User: The target is the dinitrogenase iron-molybdenum cofactor biosynthesis protein.

Target sequence: MRSYIAVPSDGRSEGDPVSERFARASYFLLFDEEGTLQQVIENKAKEAGHGAGGRAVQELSRQGVSVVLAPRVGPKAQGALDAAGIKFSEVTLPITCERAVREYIKQRS

Starting nanobody: QVQLQESGGGLVQAGGSLRLSCAVSGIDFSRYNFYWYRQAPGKQRELVAIISPTGLTSYADSAKGRFTISRDNTKNTVYLQMDNLKPEDTAVYYCNASRSSYGYWGQGTQVTVSS

This is the structural model for those sequences.
């Protein structure tokens, strides 16, 4: 069963910083439950005039994302996450994508 | 042998500026993330800024808008420009090079901001 942790970034590497923006980030980095980077997807929704957050969430849902780690999400993105059954977990910047995932995994018990 | 040498600290009045430097040798500089941390007496070390190999940056809220991290790959040097300094910025500032689970620390440079 797929269960990915998604992290927004403007870089493709797990060592790149988590983006300040969820819906307008250039990429989503998808990590498995063990904290291993499995996929980097380009966020084509970032160019939408409206609904970028909802479109981003639709793509993440299709990919089997169960949780998003970001510093914040907009109200429309939060609504879309709730509707898709995707959790939002807040991270504090500055942090790299891999570090954010590692800390999230350690803290869920 | 990996060496990170911080410099540029000192005593400055509130509202002033300092530029910290971190000279790096012994690693492939272009492949590492660099970090500036700071630690005030009696407090835990906190991460202030990150710069990735491609120049992407992230800042703590306390630094955002006042501090700028940068890197010069030709000089193997990382900088922290600190503007509009406040007494609460008083700390030892440490440079850190990190890649995956590896990390190297500098010895620190003292920044003291007087009111």
């Amino acid at each position: 069963m797929r269960s990915y942790i998604a992290v927004p970034s403007d870089g493709r590497s797990e060592g790149d910083p988590v983006s300040e923006r969820f819906a307008r980030a250039s990429y989503f980095l998808l990590f498995d439950e063990e904290g291993t980077l499995q996929q980097v997807i380009e966020n084509k929704a970032k160019e939408a005039g409206h609904g970028a957050g909802g479109r981003a969430v639709q793509e993440l849902s299709r990919q089997g994302v169960s949780v998003v780690l970001a510093p914040r999400v907009g109200p429309k993105a939060q609504g879309a996450l709730d509707a898709a059954g995707i959790k939002f977990s807040e991270v504090t910047l500055p942090i790299t994508c891999e570090r954010a995932v590692r800390e999230y995994i350690k803290q869920r018990s | 042998q990996v060496q990170l040498q911080e410099s540029g600290g000192g005593l400055v009045q509130a509202g002033g500026s300092l530029r910290l430097s971190c000279a790096v040798s012994g690693i492939d500089f272009s492949r590492y993330n660099f970090y500036w941390y700071r630690q005030a007496p009696g407090k835990q070390r906190e991460l202030v800024a990150i710069i990735s190999p491609t120049g992407l940056t992230s800042y703590a809220d306390s630094a955002k808008g006042r501090f700028t991290i940068s890197r010069d790959n030709t000089k193997n040097t990382v900088y922290l420009q600190m503007d509009n300094l406040k007494p609460e910025d008083t700390a030892v500032y440490y440079c850190n090079a990190s890649r995956s689970s590896y990390g190297y620390w500098g010895q620190g440079t003292q920044v003291t901001v007087s009111s």

Reply: All structures and binding outcomes here come from computation, not measurement.

User: Numbering each chain sequentially, what does p.Asn33Tyr + p.Ser58Phe do to the nanobody?

Reply: Binder Asn33, in CDR1, hydrogen-bonds to the backbone of target Gly15, while Ser58, in CDR2, rests against target Pro17 and Pro94. The pair comes out far behind the start in the prediction. No reliable pose emerges. The aromatic rings may crowd the interface, though neither can be blamed alone.

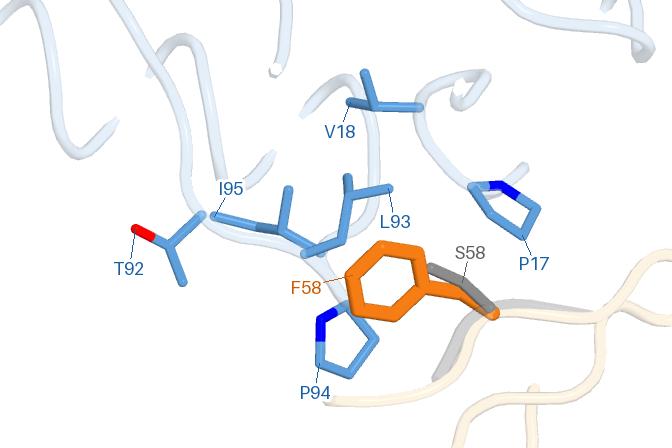
The p.Ser58Phe change overlaid on the earlier pose, with the old side chain gray, the new orange, and target residues including Pro17 and Pro94 blue. The close-ups each come from a single predicted structure, whose polar contacts are dashed; the text goes by what most predictions agree on, which may be fewer bonds.

User: What about p.Gly55Ser?

Reply: Gly55, in CDR2, has no lasting contact with the target. The variant comes out level in the prediction, so the start remains the baseline. Serine finds no partner either, which probably explains the tie.

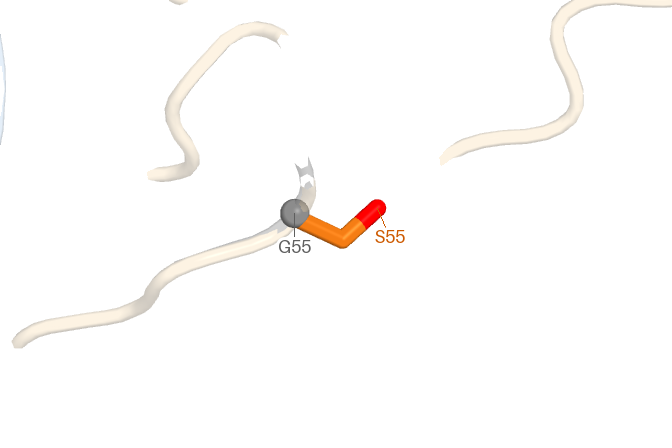
The p.Gly55Ser change, with no target residue near enough to draw.

User: How does p.Ile50Val fare?

Reply: Ile50, in CDR2, lies against target Pro94 and Ile95. With valine, the nanobody is far less likely to bind, by the model. It has no dependable placement, suggesting that this hydrophobic patch needs isoleucine's full reach, down to a single methyl group.

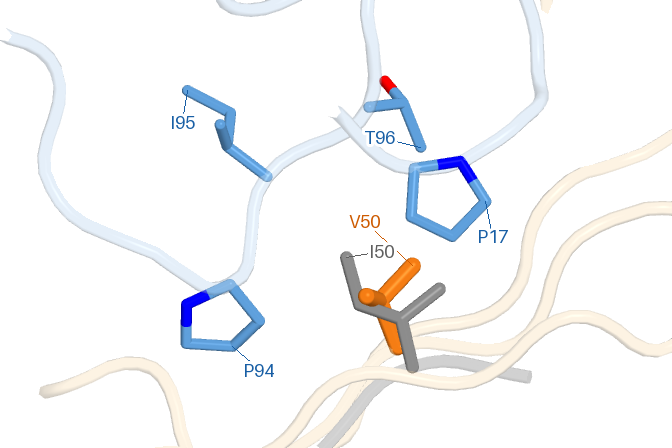
The p.Ile50Val change beside target Pro17, Pro94, Ile95 and Thr96.

User: And p.Tyr59Asn?

Reply: Tyr59, in CDR2, only grazes target Leu93 and Pro94. This round comes out behind in the prediction. Asparagine grazes the same residues, so the contacts do not explain the loss.

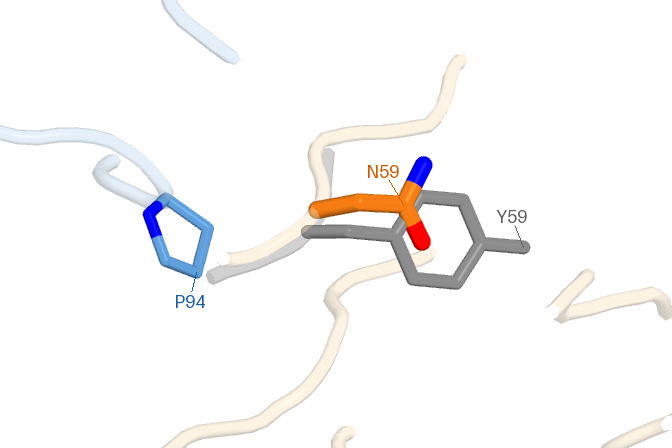
The p.Tyr59Asn change near target Pro94.

User: What happens with p.Tyr35Gly + p.Ile50Gln?

Reply: Tyr35, in CDR1, brushes target Thr96, and binder Ile50 covers target Pro94 and Ile95. The prediction puts this variant far behind, with no settled pose. A polar amide may suit that patch poorly, and removing the tyrosine ring could also cost support.

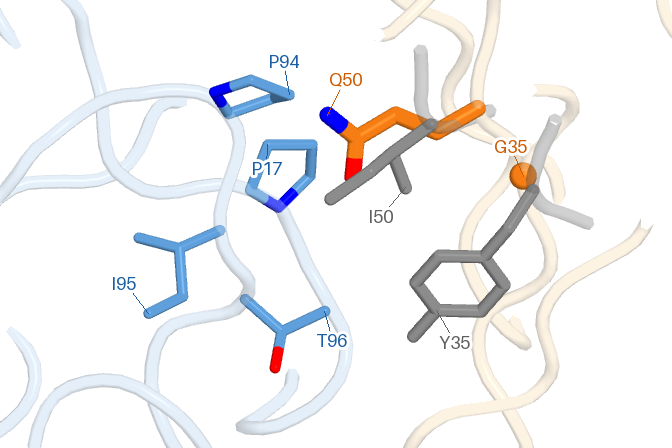
The p.Tyr35Gly + p.Ile50Gln changes with target Pro17, Pro94, Ile95 and Thr96.

User: What does p.Ser52Ile do?

Reply: Ser52, in CDR2, forms a hydrogen bond with target Asp16. Binding becomes far less likely, by the model, and the pose is uncertain. Isoleucine lacks the hydroxyl and brings hydrophobic bulk toward a carboxylate, either of which could be responsible.

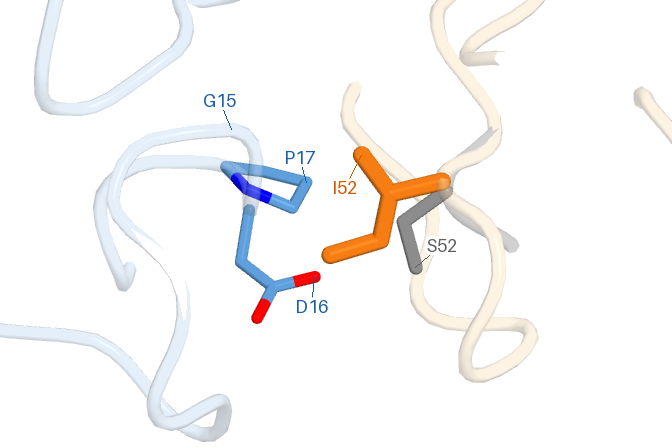
The p.Ser52Ile change overlaid on the earlier pose, beside target Gly15, Asp16 and Pro17.

User: How about p.Thr54Arg + p.Leu56Asn?

Reply: In CDR2, Thr54 lightly touches target Asp16, and Leu56 leans on target Asp10, Asp16 and Pro17. The variant is about as likely to bind, by the model, so the baseline stays. Asn56 keeps contact with target Asp10 and Pro17 and hydrogen-bonds to Asp16, while the binder's framework Lys64 now also presses against its salt-bridge partner, target Glu20. However, binder Arg54 sits near target Arg12, and their repulsion may cancel those gains.

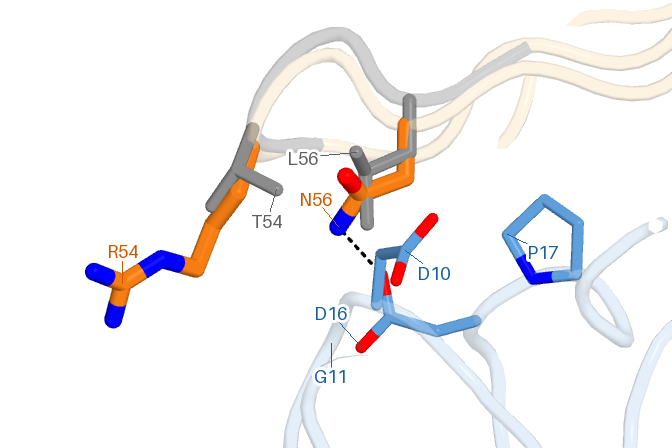
The p.Thr54Arg + p.Leu56Asn changes with target Asp10, Gly11, Asp16 and Pro17.

User: And p.Ser52Met + p.Leu56Ser?

Reply: Binder Ser52 bonds to target Asp16, and binder Leu56 spans target Asp10, Asp16 and Pro17. This pair falls far behind in the prediction. No convincing complex forms, perhaps because methionine forfeits the hydrogen bond while serine covers less surface than leucine.

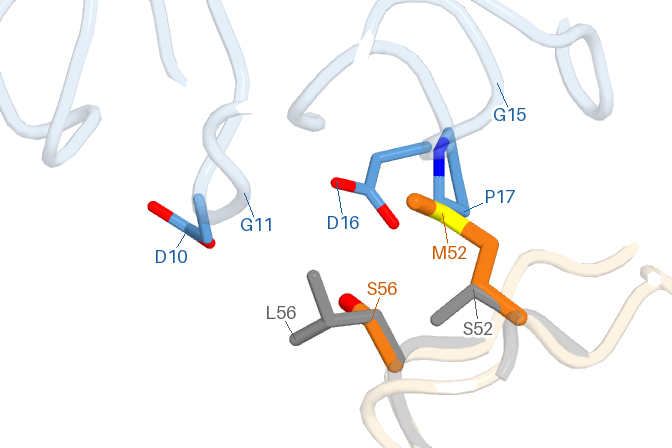
The p.Ser52Met + p.Leu56Ser changes overlaid on the earlier pose, near target Asp10, Asp16 and Pro17.

User: What about p.Ser52Met + p.Thr57Leu?

Reply: Binder Ser52 has its bond to target Asp16, while Thr57, in CDR2, just reaches target Pro17. By the model, the result is far less likely to bind, and its placement is unresolved. Losing Ser52 is the recurring suspect, although the leucine's effect is not isolated.

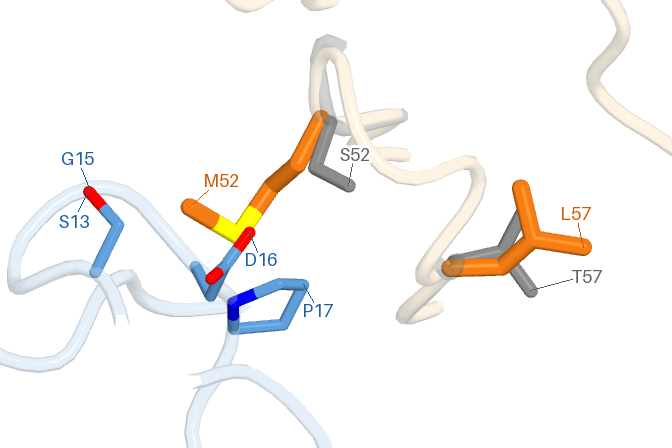
The p.Ser52Met + p.Thr57Leu changes overlaid on the earlier pose, near target Gly15, Asp16 and Pro17.

User: How does p.Ser98Glu fare?

Reply: Ser98, in CDR3, makes no consistent target contact. Glutamate comes out far ahead in the prediction, and this design becomes the baseline. Binder Glu98 forms a salt bridge with Arg99 on a target helix. The longer, negative side chain probably adds an anchor that serine cannot supply.

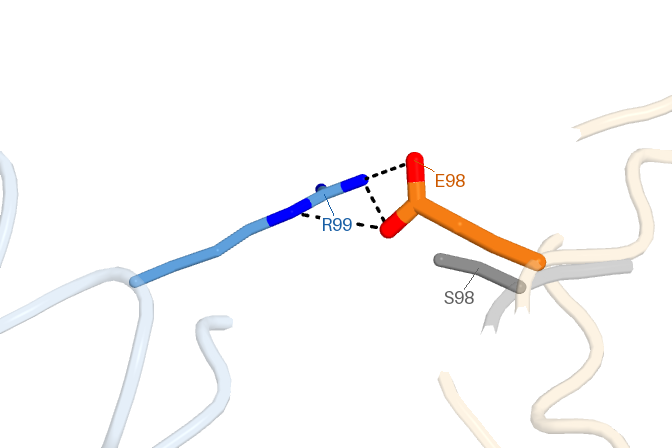
The p.Ser98Glu change beside target Arg99.

User: What does p.Asp28Thr + p.Pro53Val do?

Reply: Neither Asp28 in CDR1 nor Pro53 in CDR2 regularly touches the target. The variant is more likely to bind, by the model, and both changes join the baseline. The new residues make no regular contact either, but binder Thr54 gains a hydrogen bond to target Asp16. Replacing proline may let CDR2 adjust, though the credit cannot be divided.

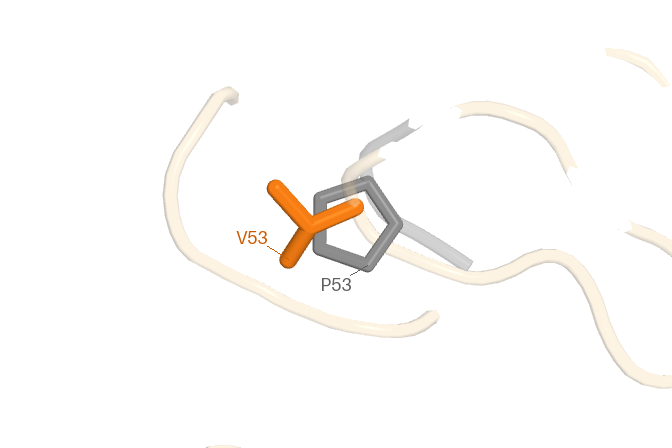
The p.Pro53Val change, with no target residue close enough to show.

User: And p.Leu56Lys + p.Glu98Tyr?

Reply: Binder Leu56 lies across target Asp10, Asp16 and Pro17, and binder Glu98 pairs with target Arg99. This round lands far behind in the prediction, without a trustworthy pose. Tyrosine cannot keep the salt bridge, a plausible cause, and lysine's own effect beside the aspartates remains unknown.

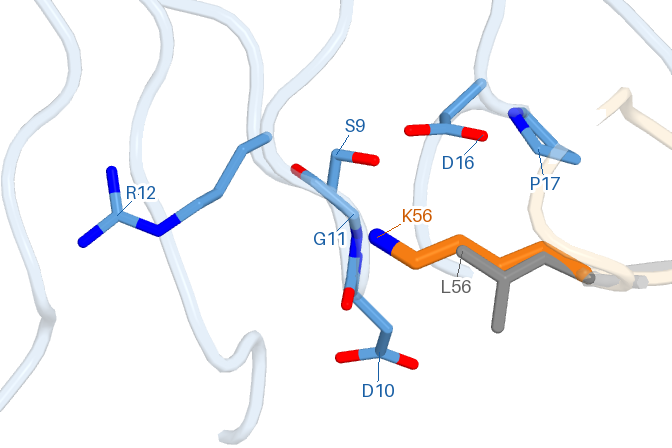
The p.Leu56Lys change overlaid on the earlier pose, near target Asp10, Arg12, Asp16 and Pro17.

User: What happens with p.Ile50Asp + p.Thr57Tyr?

Reply: In this baseline, binder Ile50 contacts target Pro94, Ile95 and Thr96, while binder Thr57 skims target Pro17. The changes make binding far less likely, by the model. No clear arrangement emerges. Burying a charge against a largely nonpolar patch is probably costly, and tyrosine's bulk may contribute.

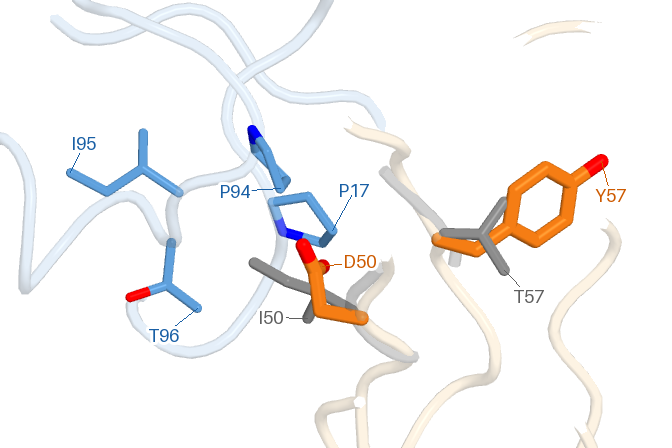
The p.Ile50Asp + p.Thr57Tyr changes overlaid on the earlier pose, with target Pro17, Pro94, Ile95 and Thr96.

User: How about p.Asn33Asp + p.Ser52Leu?

Reply: Binder Asn33 and Ser52 hydrogen-bond to the target's Gly15 backbone and Asp16, respectively. The prediction leaves this pair far behind, its pose in doubt. Leucine cannot make serine's bond, and the new aspartate may be repelled by the acidic target loop.

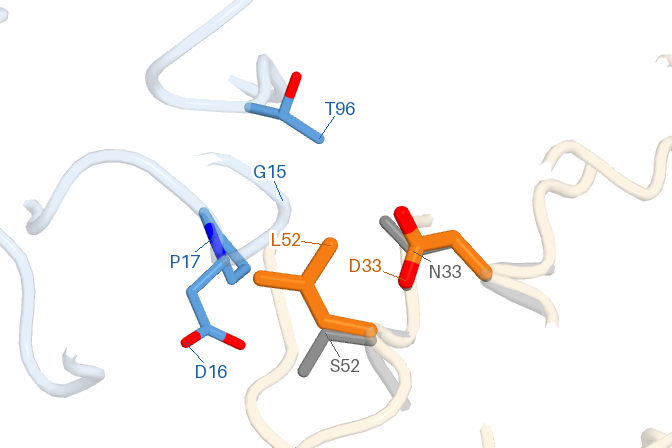
The p.Asn33Asp + p.Ser52Leu changes overlaid on the earlier pose, near target Gly15, Asp16 and Pro17.

User: What about p.Ser58Val + p.Tyr59Val?

Reply: Binder Ser58 nestles against target Pro17 and Pro94, and binder Tyr59 brushes target Leu93 and Pro94. The double valine is far less likely to bind, by the model, and cannot be placed reliably. Branching may fit poorly by the prolines, but replacing Tyr59 alone also hurts in the earlier round, so both could matter.

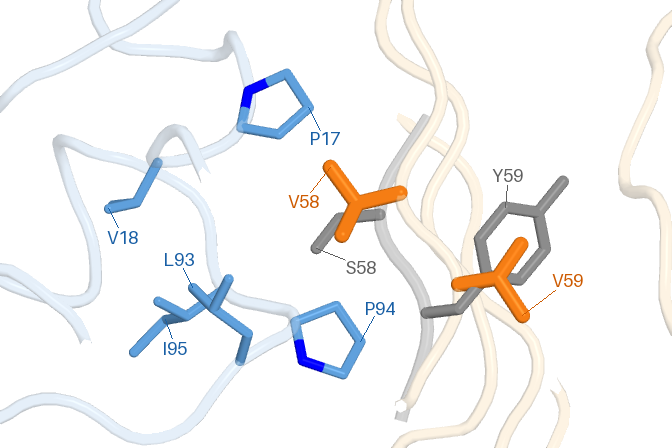
The p.Ser58Val + p.Tyr59Val changes near target Pro17, Leu93 and Pro94.

User: And p.Asn33Ile + p.Thr54Val?

Reply: Binder Asn33 hydrogen-bonds to the target's Gly15 backbone, and binder Thr54 to target Asp16. The pair comes out ahead in the prediction and enters the baseline. Ile33 rests against target Gly15, Val54 only grazes target Asp16, and binder Glu98 now sits near the target's own, similarly charged Glu98. Nonpolar contact may outweigh the lost bonds and the repulsion, but the contacts do not clearly explain the gain, and neither change is isolated.

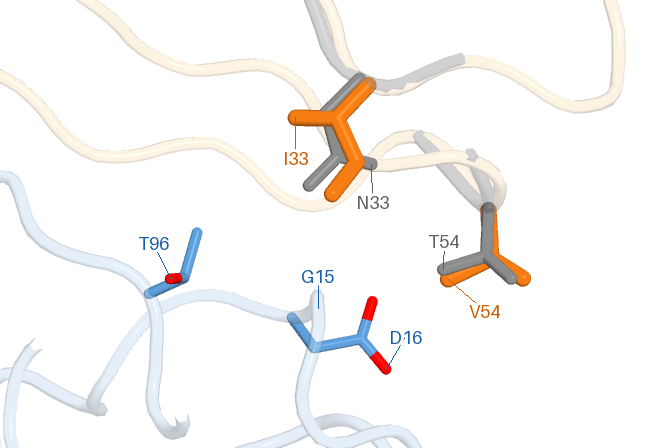
The p.Asn33Ile + p.Thr54Val changes with target Gly15, Asp16 and Thr96.

User: What does p.Thr28Ile + p.Leu56Gly do?

Reply: Binder Thr28 has no stable target contact, whereas Leu56 covers target Asp10, Asp16 and Pro17. This variant comes out far behind in the prediction. Ile28 finds no partner, Gly56 only brushes target Asp16 and Pro17, and the two chains' Glu98 residues are no longer close. Losing leucine's coverage seems the likelier cause.

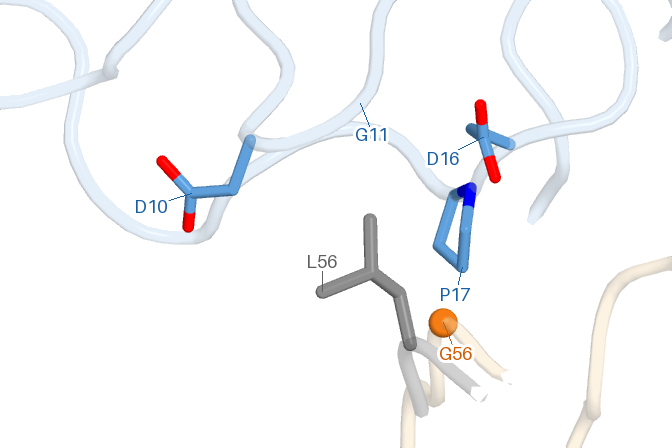
The p.Leu56Gly change beside target Asp10, Gly11, Asp16 and Pro17.

User: Which design is best overall?

Reply: The one carrying p.Asp28Thr + p.Asn33Ile + p.Pro53Val + p.Thr54Val + p.Ser98Glu comes out far ahead of the start in the prediction, with a confidently modelled interface.

Final sequence: QVQLQESGGGLVQAGGSLRLSCAVSGITFSRYIFYWYRQAPGKQRELVAIISVVGLTSYADSAKGRFTISRDNTKNTVYLQMDNLKPEDTAVYYCNAERSSYGYWGQGTQVTVSS

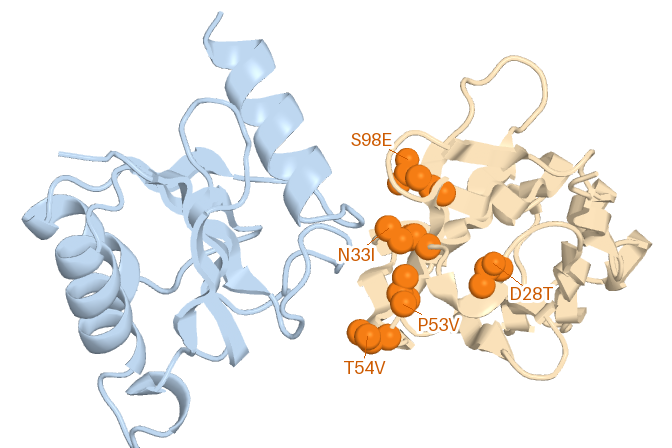
The whole final complex, with the target pale blue, the binder pale orange, and side chains that differ from the start as orange spheres.

User: What does this target want from a binder?

Reply: The predictions favor a CDR2 that fits closely against the target's loops. That means isoleucine at binder position 50 against target Pro94, Ile95 and Thr96, a small hydrogen-bond donor at 52 for target Asp16, and probably a small residue at 58 by target Pro17 and Pro94. Binder position 56 seems to need enough side chain to reach target Asp10 and Pro17, as leucine does, or asparagine when accompanied by binder Arg54.

They also favor an acidic residue at binder position 98 facing target Arg99, the clearest gain from a single change. In the final complex, binder Tyr35 lies against that arginine and Tyr37 hydrogen-bonds to it, while framework Leu47 and Lys64 meet target Pro94 and Glu20, respectively. Binder positions 33 and 54 accept nonpolar side chains together, so their hydrogen bonds appear dispensable.

The predictions disfavor shortening binder Ile50, putting hydrophobic bulk at 52 and swapping Tyr59 for asparagine. Less certainly, because the changes come in pairs, they also disfavor polar residues at 50, larger ones at 58, glycine at 56 and giving up the salt bridge to target Arg99.